User: The target is a Cellulomonas protein annotated as polyketide cyclase / dehydrase and lipid transport.

Target sequence: MSRPVVVARTVALPLGEAWATAVDPRNRPRWVPLVRTAVDGLPLGVGTRVTALLGPFTARGVPGLPDRQTVETFEPPQDGRPGRAVLVRTGPVLRGATTVEVAPAGAGASTVTWSEEVHLAGPLPVGLTSALLAPVVHLVVRRLPGGLGREAARRVRR

Starting minibinder: PSVPEQLRDAAAEALELLIELKEDPDDPELFAAANRAFAKLKRIARDNGYPMLEEQIEIIRKAMLG

Computed backbone of the complex, before any changes:
């Protein structure tokens, strides 16, 4: 069985602003290591394609490992209800999904939760490769709460 | 340590070296260390009968390190 990695942070941003900040994959490179991103169009929505390039040299002309994703679910928050987005990894090497949920946390704050599952494409069992990658994924995604927190602090000071 | 644990530990080592290498991309010792970490991953996969995993590790190494 697959093993998602879950991390969360409460930030002093209202729900709509927390959503817009957290759901945008273009913010990830500022928060986590080894990632560059591109999206195929705006506004973000179901069917939007996201390409991440993974590696230490992507800013220096080495392309990195492509991690292609498609937005499968895109439900912005409405009427105080939580927002939810799901991006599905389509390969070529990495499969899985990222879920971003943003919920009200009272007093003008919001809680962002990421659920990240990564496994390898190909014939090996999903549960095996998901479990092998989960600790590595955790080392990367554990940076997301801190990154969002710093981003939120900048926005509040404006 | 079990094979999954050995693979996870080696993968974590490789990741940490890639992060260091991004911060100091011209350091030949970090570059060599990152390549050795991937070689260790490939050896563990090969020695335990996972040639498809070994191949995928090499694809990842080549994409990230050139």
């Amino acid at each position: 069985m697959s093993r998602p990695v879950v991390v969360a942070r409460t930030v002093a941003l209202p729900l709509g602003e927390a959503w817009a900040t957290a759901v945008d994959p273009r913010n990830r490179p500022r928060w986590v290591p080894l990632v560059r991103t591109a999206v195929d169009g705006l506004p973000l929505g179901v069917g939007t394609r996201v390409t991440a390039l993974l590696g230490p040299f992507t800013a220096r002309g080495v392309p990195g490992l492509p991690d292609r994703q498609t937005v499968e679910t895109f439900e912005p928050p409405q009427d105080g209800r939580p927002g939810r987005a799901v991006l599905v990894r389509t390969g070529p090497v990495l499969r899985g999904a990222t879920t971003v949920e943003v919920a009200p946390a009272g007093a003008g704050a919001s809680t962002v939760t990421w659920s990240e599952e990564v496994h390898l494409a190909g014939p090996l069992p999903v549960g095996l490769t998901s479990a092998l990658l989960a600790p590595v994924v955790h080392l990367v995604v554990r940076r997301l709460p801190g990154g969002l927190g710093r981003e939120a602090a900048r926005r509040v000071r404006r | 340590p079990s094979v999954p644990e050995q693979l996870r530990d080696a993968a974590a080592e490789a990741l940490e070296l890639l992060i260091e290498l991004k911060e100091d991309p011209d350091d030949p010792e970090l570059f060599a260390a990152a390549n050795r970490a991937f070689a260790k991953l490939k050896r563990i996969a090969r020695d335990n009968g996972y040639p498809m995993l070994e191949e995928q590790i090499e694809i990842i190494r080549k994409a990230m390190l050139g």

All structures and outcomes here are computed rather than measured, with each mutation's effect inferred from a score for the predicted interface.

What does p.Leu15Phe do in the first round?

Expert: It ties with the starting design by the score, so the start remains the baseline. Leu15, in the binder's first helix, rests against target Val136, Leu139 and Val140. Phenylalanine keeps these partners and also reaches target Leu34, suggesting that this hydrophobic patch has room for a ring but is already well served by leucine.

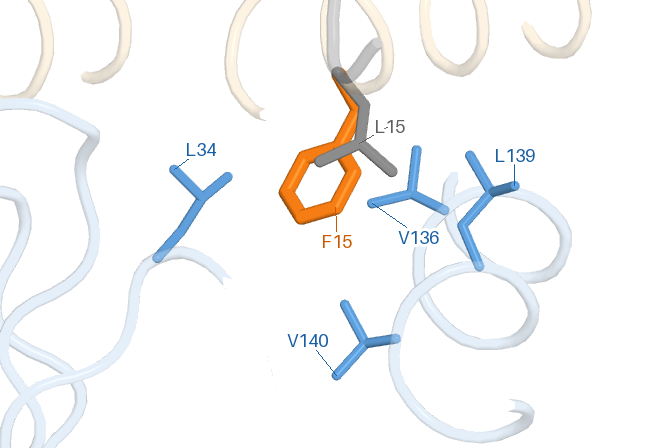
The p.Leu15Phe site, with the old side chain gray, the new one orange, and target Leu34, Val136, Leu139 and Val140 blue. These views use one predicted model apiece and draw its polar contacts as dashes; the description keeps to bonds found in a majority of the models.

User: What about p.Glu16Asp/p.Gln56Arg?

Expert: The score is about the same, and the pair is not kept. In helix 1, Glu16 only grazes target Leu139, and aspartate has no steady partner. In helix 3, Arg56 still meets target Leu120 but lacks glutamine's hydrogen bond to the target Ala121 backbone, so that bond appears dispensable. Binder Arg8 also loses target Leu132, and binder Leu15 loses target Val136.

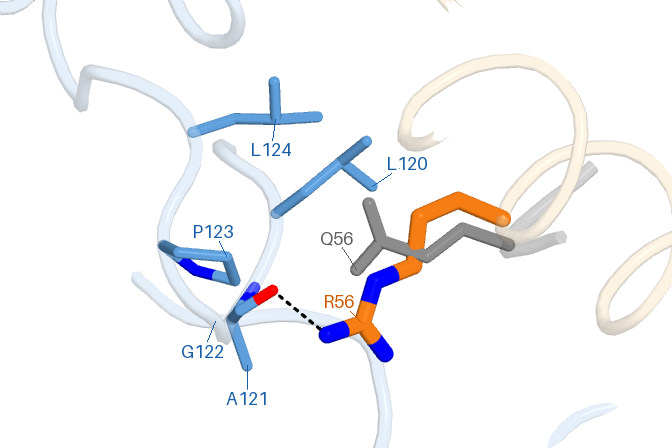
The p.Gln56Arg mutation beside the target stretch from Leu120 to Leu124.

User: How does p.Pro4Glu fare?

Expert: It is level by the score, leaving the baseline in place. Pro4, early in helix 1, brushes target Leu132, and glutamate only skims target Ala131 and Leu132. Neither seems engaged enough to matter much.

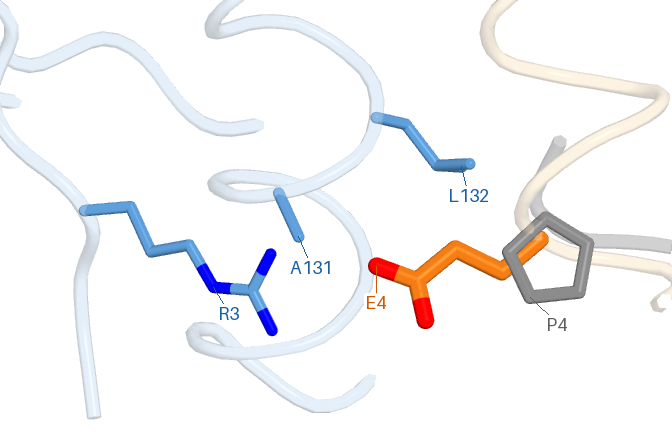
The p.Pro4Glu site with target Arg3, Ala131 and Leu132.

User: And p.Gln56Ile?

Expert: This variant is far inferior by the score and is dropped. Isoleucine contacts target Leu65 and Leu120, the hydrogen bond to target Ala121 disappears, and the binder adopts a different pose. Arginine loses that bond without apparent cost, so a likelier explanation is that this position suits a long, polar side chain better than a branched hydrophobic one.

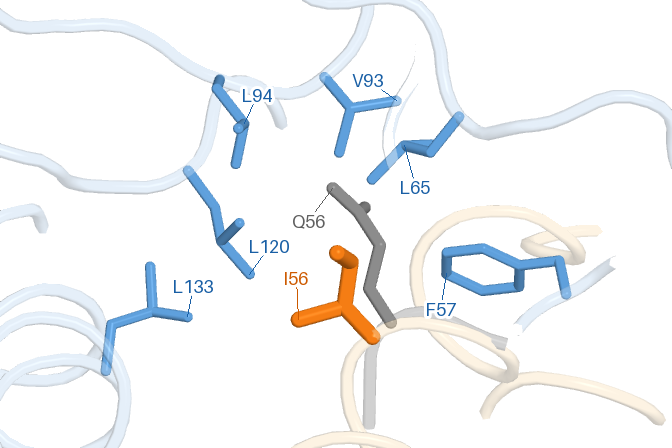
The p.Gln56Ile site, with the old binder laid onto the new pose, among target residues including Leu65, Val93 and Leu120.

User: What happens with p.Arg8Ser/p.Lys22Gly?

Expert: The pair is superior by the score and becomes the baseline. Both positions lie in helix 1. Arg8 stretches across target Ala131, Leu132 and Pro135, whereas serine sits against Leu132 and hydrogen bonds to its backbone. Lys22 lies on target Leu34 and Pro56, while glycine hardly reaches Pro56. The new bond may help, as may removing long, charged side chains from hydrophobic surfaces, but neither mutation can be credited alone.

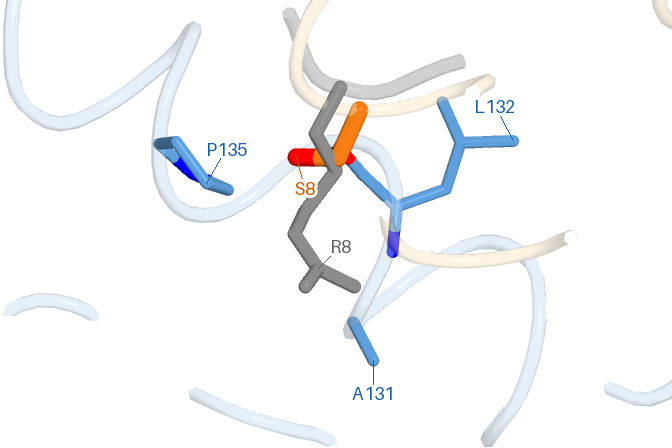
The p.Arg8Ser mutation next to target Ala131, Leu132 and Pro135.

User: On that baseline, what does p.Gly22Ala/p.Met52Ser do?

Expert: It leaves the score essentially unchanged and is not carried forward. Alanine makes firmer contact with target Pro56 than glycine does. In helix 3, serine touches target Pro123 as methionine does, which suggests that this contact does not need a long side chain.

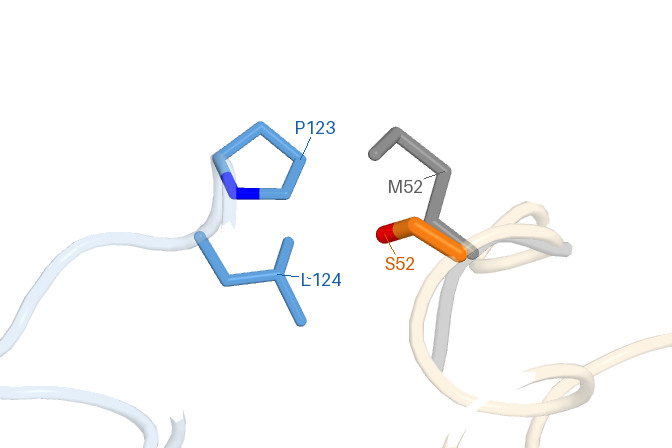
The p.Met52Ser site with target Pro123 and Leu124.

User: How does p.Phe31Arg compare?

Expert: The two designs are comparable by the score, so Phe31 stays. This helix 2 residue leans on target Phe57, and arginine does too. Its aliphatic stem and flat guanidinium group can both lie against an aromatic ring, which may explain the tolerance.

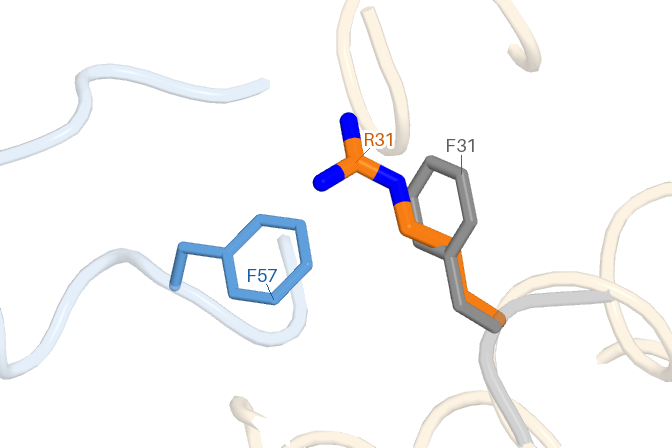
The p.Phe31Arg mutation beside target Phe57.

User: What comes of p.Ile19Met?

Expert: It is neither superior nor inferior by the score, and the baseline stands. From helix 1, both side chains contact target Pro33 and Leu34. One medium-sized hydrophobic residue apparently covers this loop as well as the other.

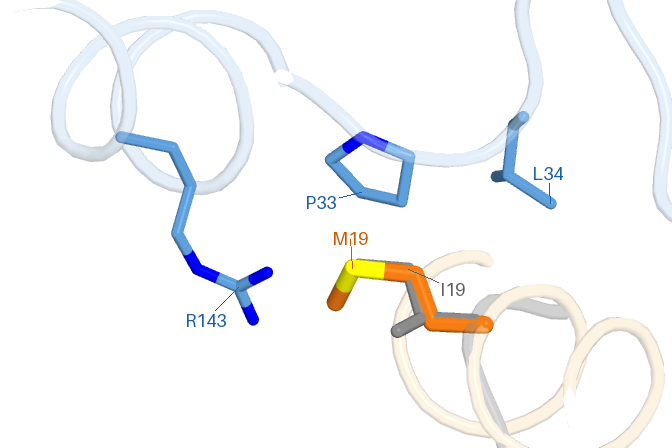
The p.Ile19Met site with target Pro33, Leu34 and Arg143.

User: What is the result for p.Gln56Phe/p.Ile60Trp?

Expert: By the score it is far inferior, and both helix 3 mutations are discarded. Phe56 touches target Val93 and Leu120 but cannot make glutamine's hydrogen bond. Ile60 fits against target Leu65 and Val93, while tryptophan trades Val93 for Leu133. Farther away, binder Leu21 and Pro25 slip from target Phe57 to Thr58, binder Leu18 loses target Leu34, and binder Phe31 picks up target Arg60. The added bulk may displace the binder, though each ring's share is unclear.

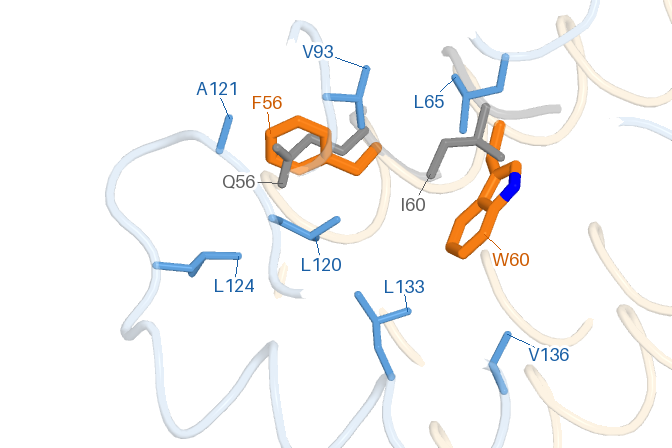
The p.Gln56Phe/p.Ile60Trp pair among target residues including Leu65, Val93, Leu120 and Leu133.

User: And p.Met52Ser by itself?

Expert: It matches the baseline by the score, and Met52 is retained. Contact with target Pro123 again survives the shortening, supporting the idea that methionine's extra length adds little here.

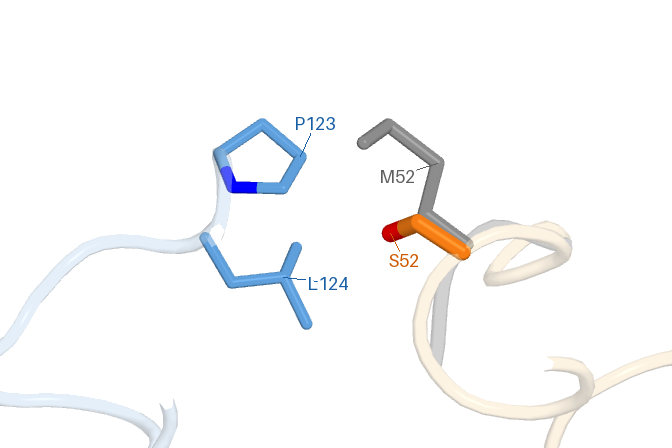
The single p.Met52Ser mutation near target Pro123 and Leu124.

User: How does the round with p.Ile60Trp/p.Met64Val turn out?

Expert: The design is far inferior by the score and is set aside. Trp60 keeps target Leu65 and Val93 and extends to Leu120, while binder Gln56 loses both target Leu120 and its bond to Ala121. Further along helix 3, Met64 covers target Leu54, Gly55 and Leu65, but valine falls short of Leu54. A backbone hydrogen bond appears between binder Ala63 and target Gly64. Crowding by tryptophan, valine's shorter reach, or both could account for the decline.

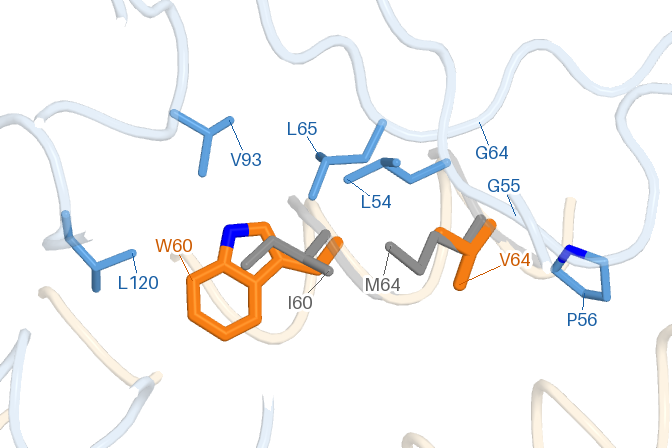
The p.Ile60Trp/p.Met64Val pair with target residues including Leu54, Gly55, Leu65, Val93 and Leu120.

User: What does p.Ala63Gly change?

Expert: The score hardly moves, so Ala63 stays in helix 3. Its packing against target Leu65 gives way to a backbone hydrogen bond with the same residue, and the binder's own Leu65 gains contact with target Pro56. These differences may roughly cancel.

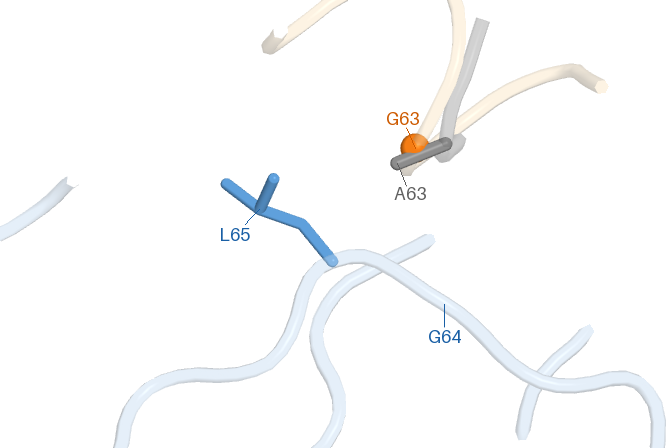
The p.Ala63Gly site beside target Gly64 and Leu65.

User: What about p.Pro25Leu/p.Gln56Met?

Expert: That combination is inferior by the score and is not kept. In the loop after helix 1, Leu25 retains proline's partners, target Phe57 and Arg60, and adds Pro56. Met56 keeps target Leu120 and adds Val93 but gives up the bond to Ala121. The cost might come from losing proline's rigidity or the polarity at position 56, which this round cannot distinguish.

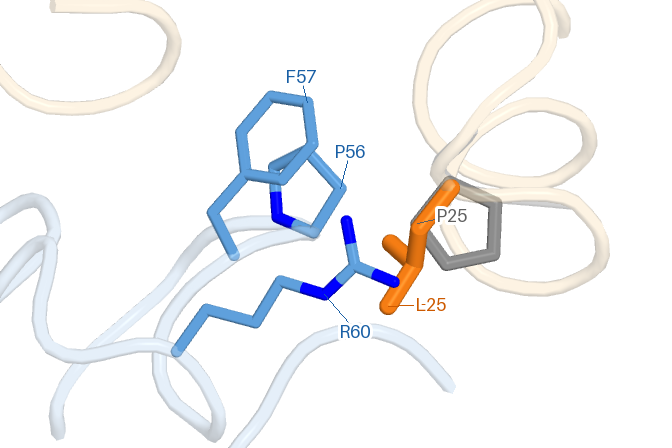
The p.Pro25Leu mutation with target Pro56, Phe57 and Arg60.

User: How does p.Leu7Trp do?

Expert: It is on a par with the baseline by the score and is not adopted. In helix 1, tryptophan keeps leucine's contact with target Leu132 and hydrogen bonds to its backbone, while binder Ser8 loses its own bond there and meets target Pro135. Binder Val3 gains target Ala131 and Leu132, but binder Leu53 loses target Leu124. It looks like an even exchange.

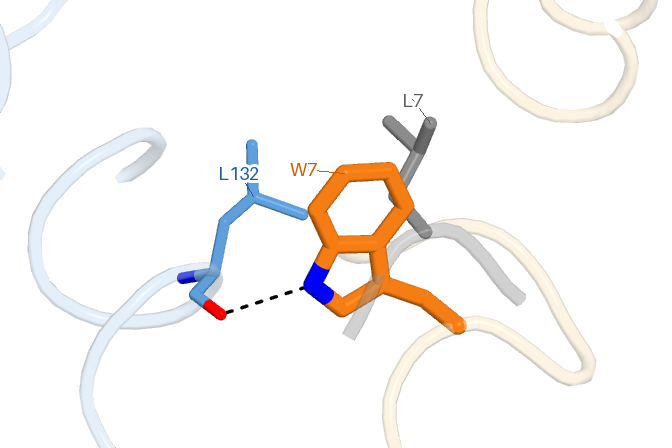
The p.Leu7Trp mutation next to target Leu132.

User: What follows from p.Phe31Val/p.Met64Phe?

Expert: The result is inferior by the score, so the baseline holds. Unlike phenylalanine or arginine, Val31 makes no lasting contact with target Phe57. Phe64 keeps methionine's partners and adds target Pro56. Binder Leu21 and Pro25 shift from target Phe57 to Thr58, Pro25 also leaves target Arg60, and binder Ala63 gains a backbone bond to target Gly64. Uncovering Phe57 is a plausible cause, but either mutation could contribute.

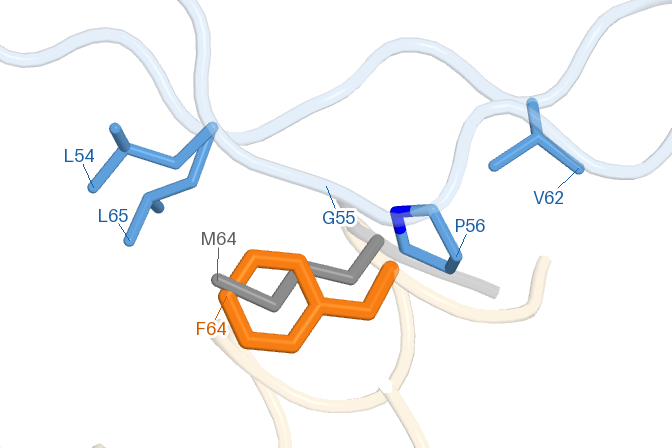
The p.Met64Phe site with target Leu54, Gly55, Pro56, Val62 and Leu65.

User: And p.Glu16Pro/p.Leu21Met?

Expert: By the score, this pair is far inferior, and it is dropped. The contacts do not explain why: Met21 meets target Pro56 and Phe57 just as leucine does, and position 16 loses only a glancing touch on target Leu139, as it does with the tolerated aspartate. Proline lacks the backbone hydrogen needed for helical bonding and may disturb helix 1, although its effect is not isolated.

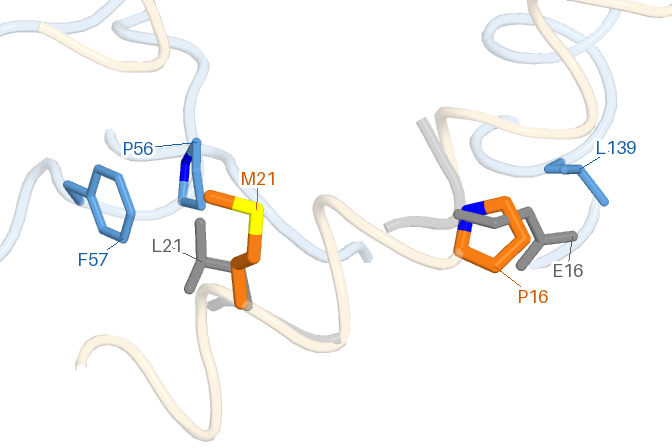
The p.Glu16Pro/p.Leu21Met pair with target Pro56, Phe57 and Leu139.

User: What is the effect of p.Met64Arg?

Expert: It makes the design far inferior by the score, so Met64 remains. Methionine lies against target Leu54, Gly55 and Leu65, whereas the arginine variant cannot be placed reliably enough to assign contacts. A charged group is probably a poor match for that nonpolar patch.

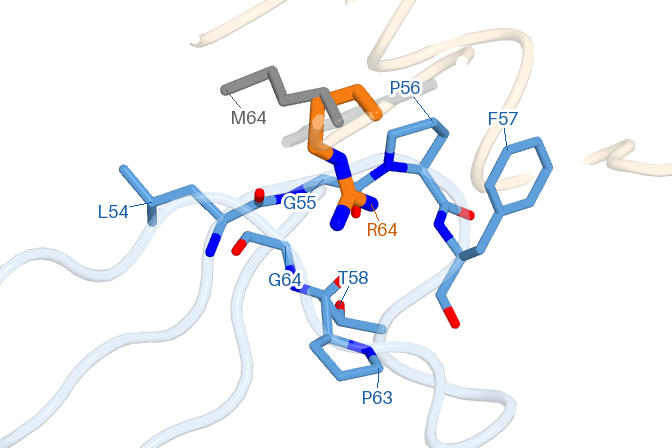
The p.Met64Arg variant laid onto the earlier design's pose, near target residues including Leu54, Gly55 and Pro56.

User: How does p.Ala11Ser fare?

Expert: It is superior by the score and is carried forward. Ala11, in helix 1, makes only faint contact with target Leu132 and Val136. Serine nestles against target Leu132 and Pro135 and hydrogen bonds to the Leu132 backbone, while binder Ser8 moves its bond from there to the target Ala131 backbone. Binder Leu7 shifts from target Leu132 to Leu128, which binder Val3 also reaches, and binder Leu15 loses target Val140. A proline within a helix, like target Pro135, can leave carbonyls in the preceding turn available, and small hydroxyl side chains may be well placed to use them.

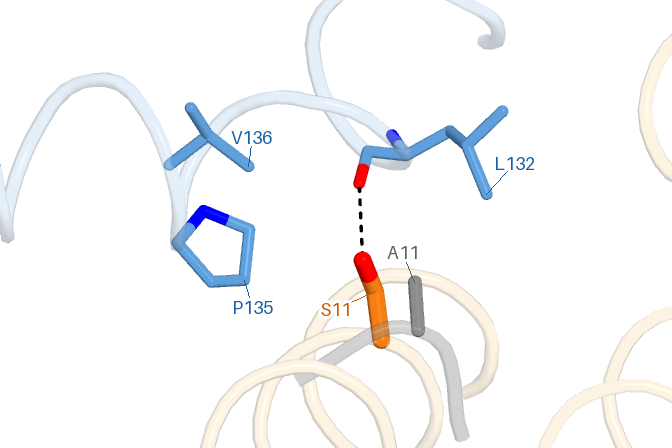
The p.Ala11Ser mutation with target Leu132, Pro135 and Val136.

User: Which design is best overall, and what does this target want from a binder?

Expert: The best carries p.Arg8Ser/p.Ala11Ser/p.Lys22Gly. It is far superior to the start by the score, and its interface is predicted with confidence, though whether it really binds is unknown.

Final sequence: PSVPEQLSDASAEALELLIELGEDPDDPELFAAANRAFAKLKRIARDNGYPMLEEQIEIIRKAMLG

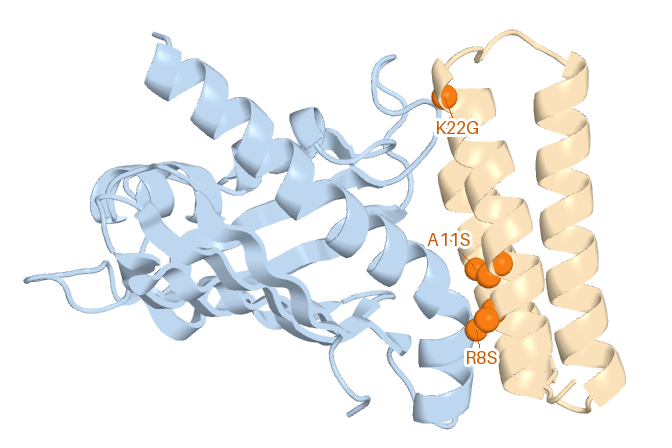
The whole final complex, with the target pale blue, the binder pale orange, and side chains that differ from the start as orange spheres.

The predictions favor a broad hydrophobic interface with small hydrogen bond donors at binder positions 8 and 11, facing the backbone of target Ala131 and Leu132. The evidence is clearest for Ser11, since Ser8 arrives together with Gly22. Along helix 1, positions 15 and 19 accept alternative hydrophobic residues against the target's Val136 and Leu34 patches. Binder Leu21, Pro25 and a large side chain at 31, either phenylalanine or arginine, surround target Phe57, while binder Asp26 forms a salt bridge with target Arg60.

In helix 3, the predictions favor a long, polar residue at 56 beside target Leu120, isoleucine at 60 against target Leu65 and Val93, and methionine at 64 reaching target Leu54. Binder positions 4, 7, 52 and 63 tolerate the replacements tried. The clearest things to avoid are isoleucine at 56 and arginine at 64. Paired mutations also cast doubt on other hydrophobic residues at 56, tryptophan at 60, valine or phenylalanine at 64, valine at 31 and proline in the middle of helix 1.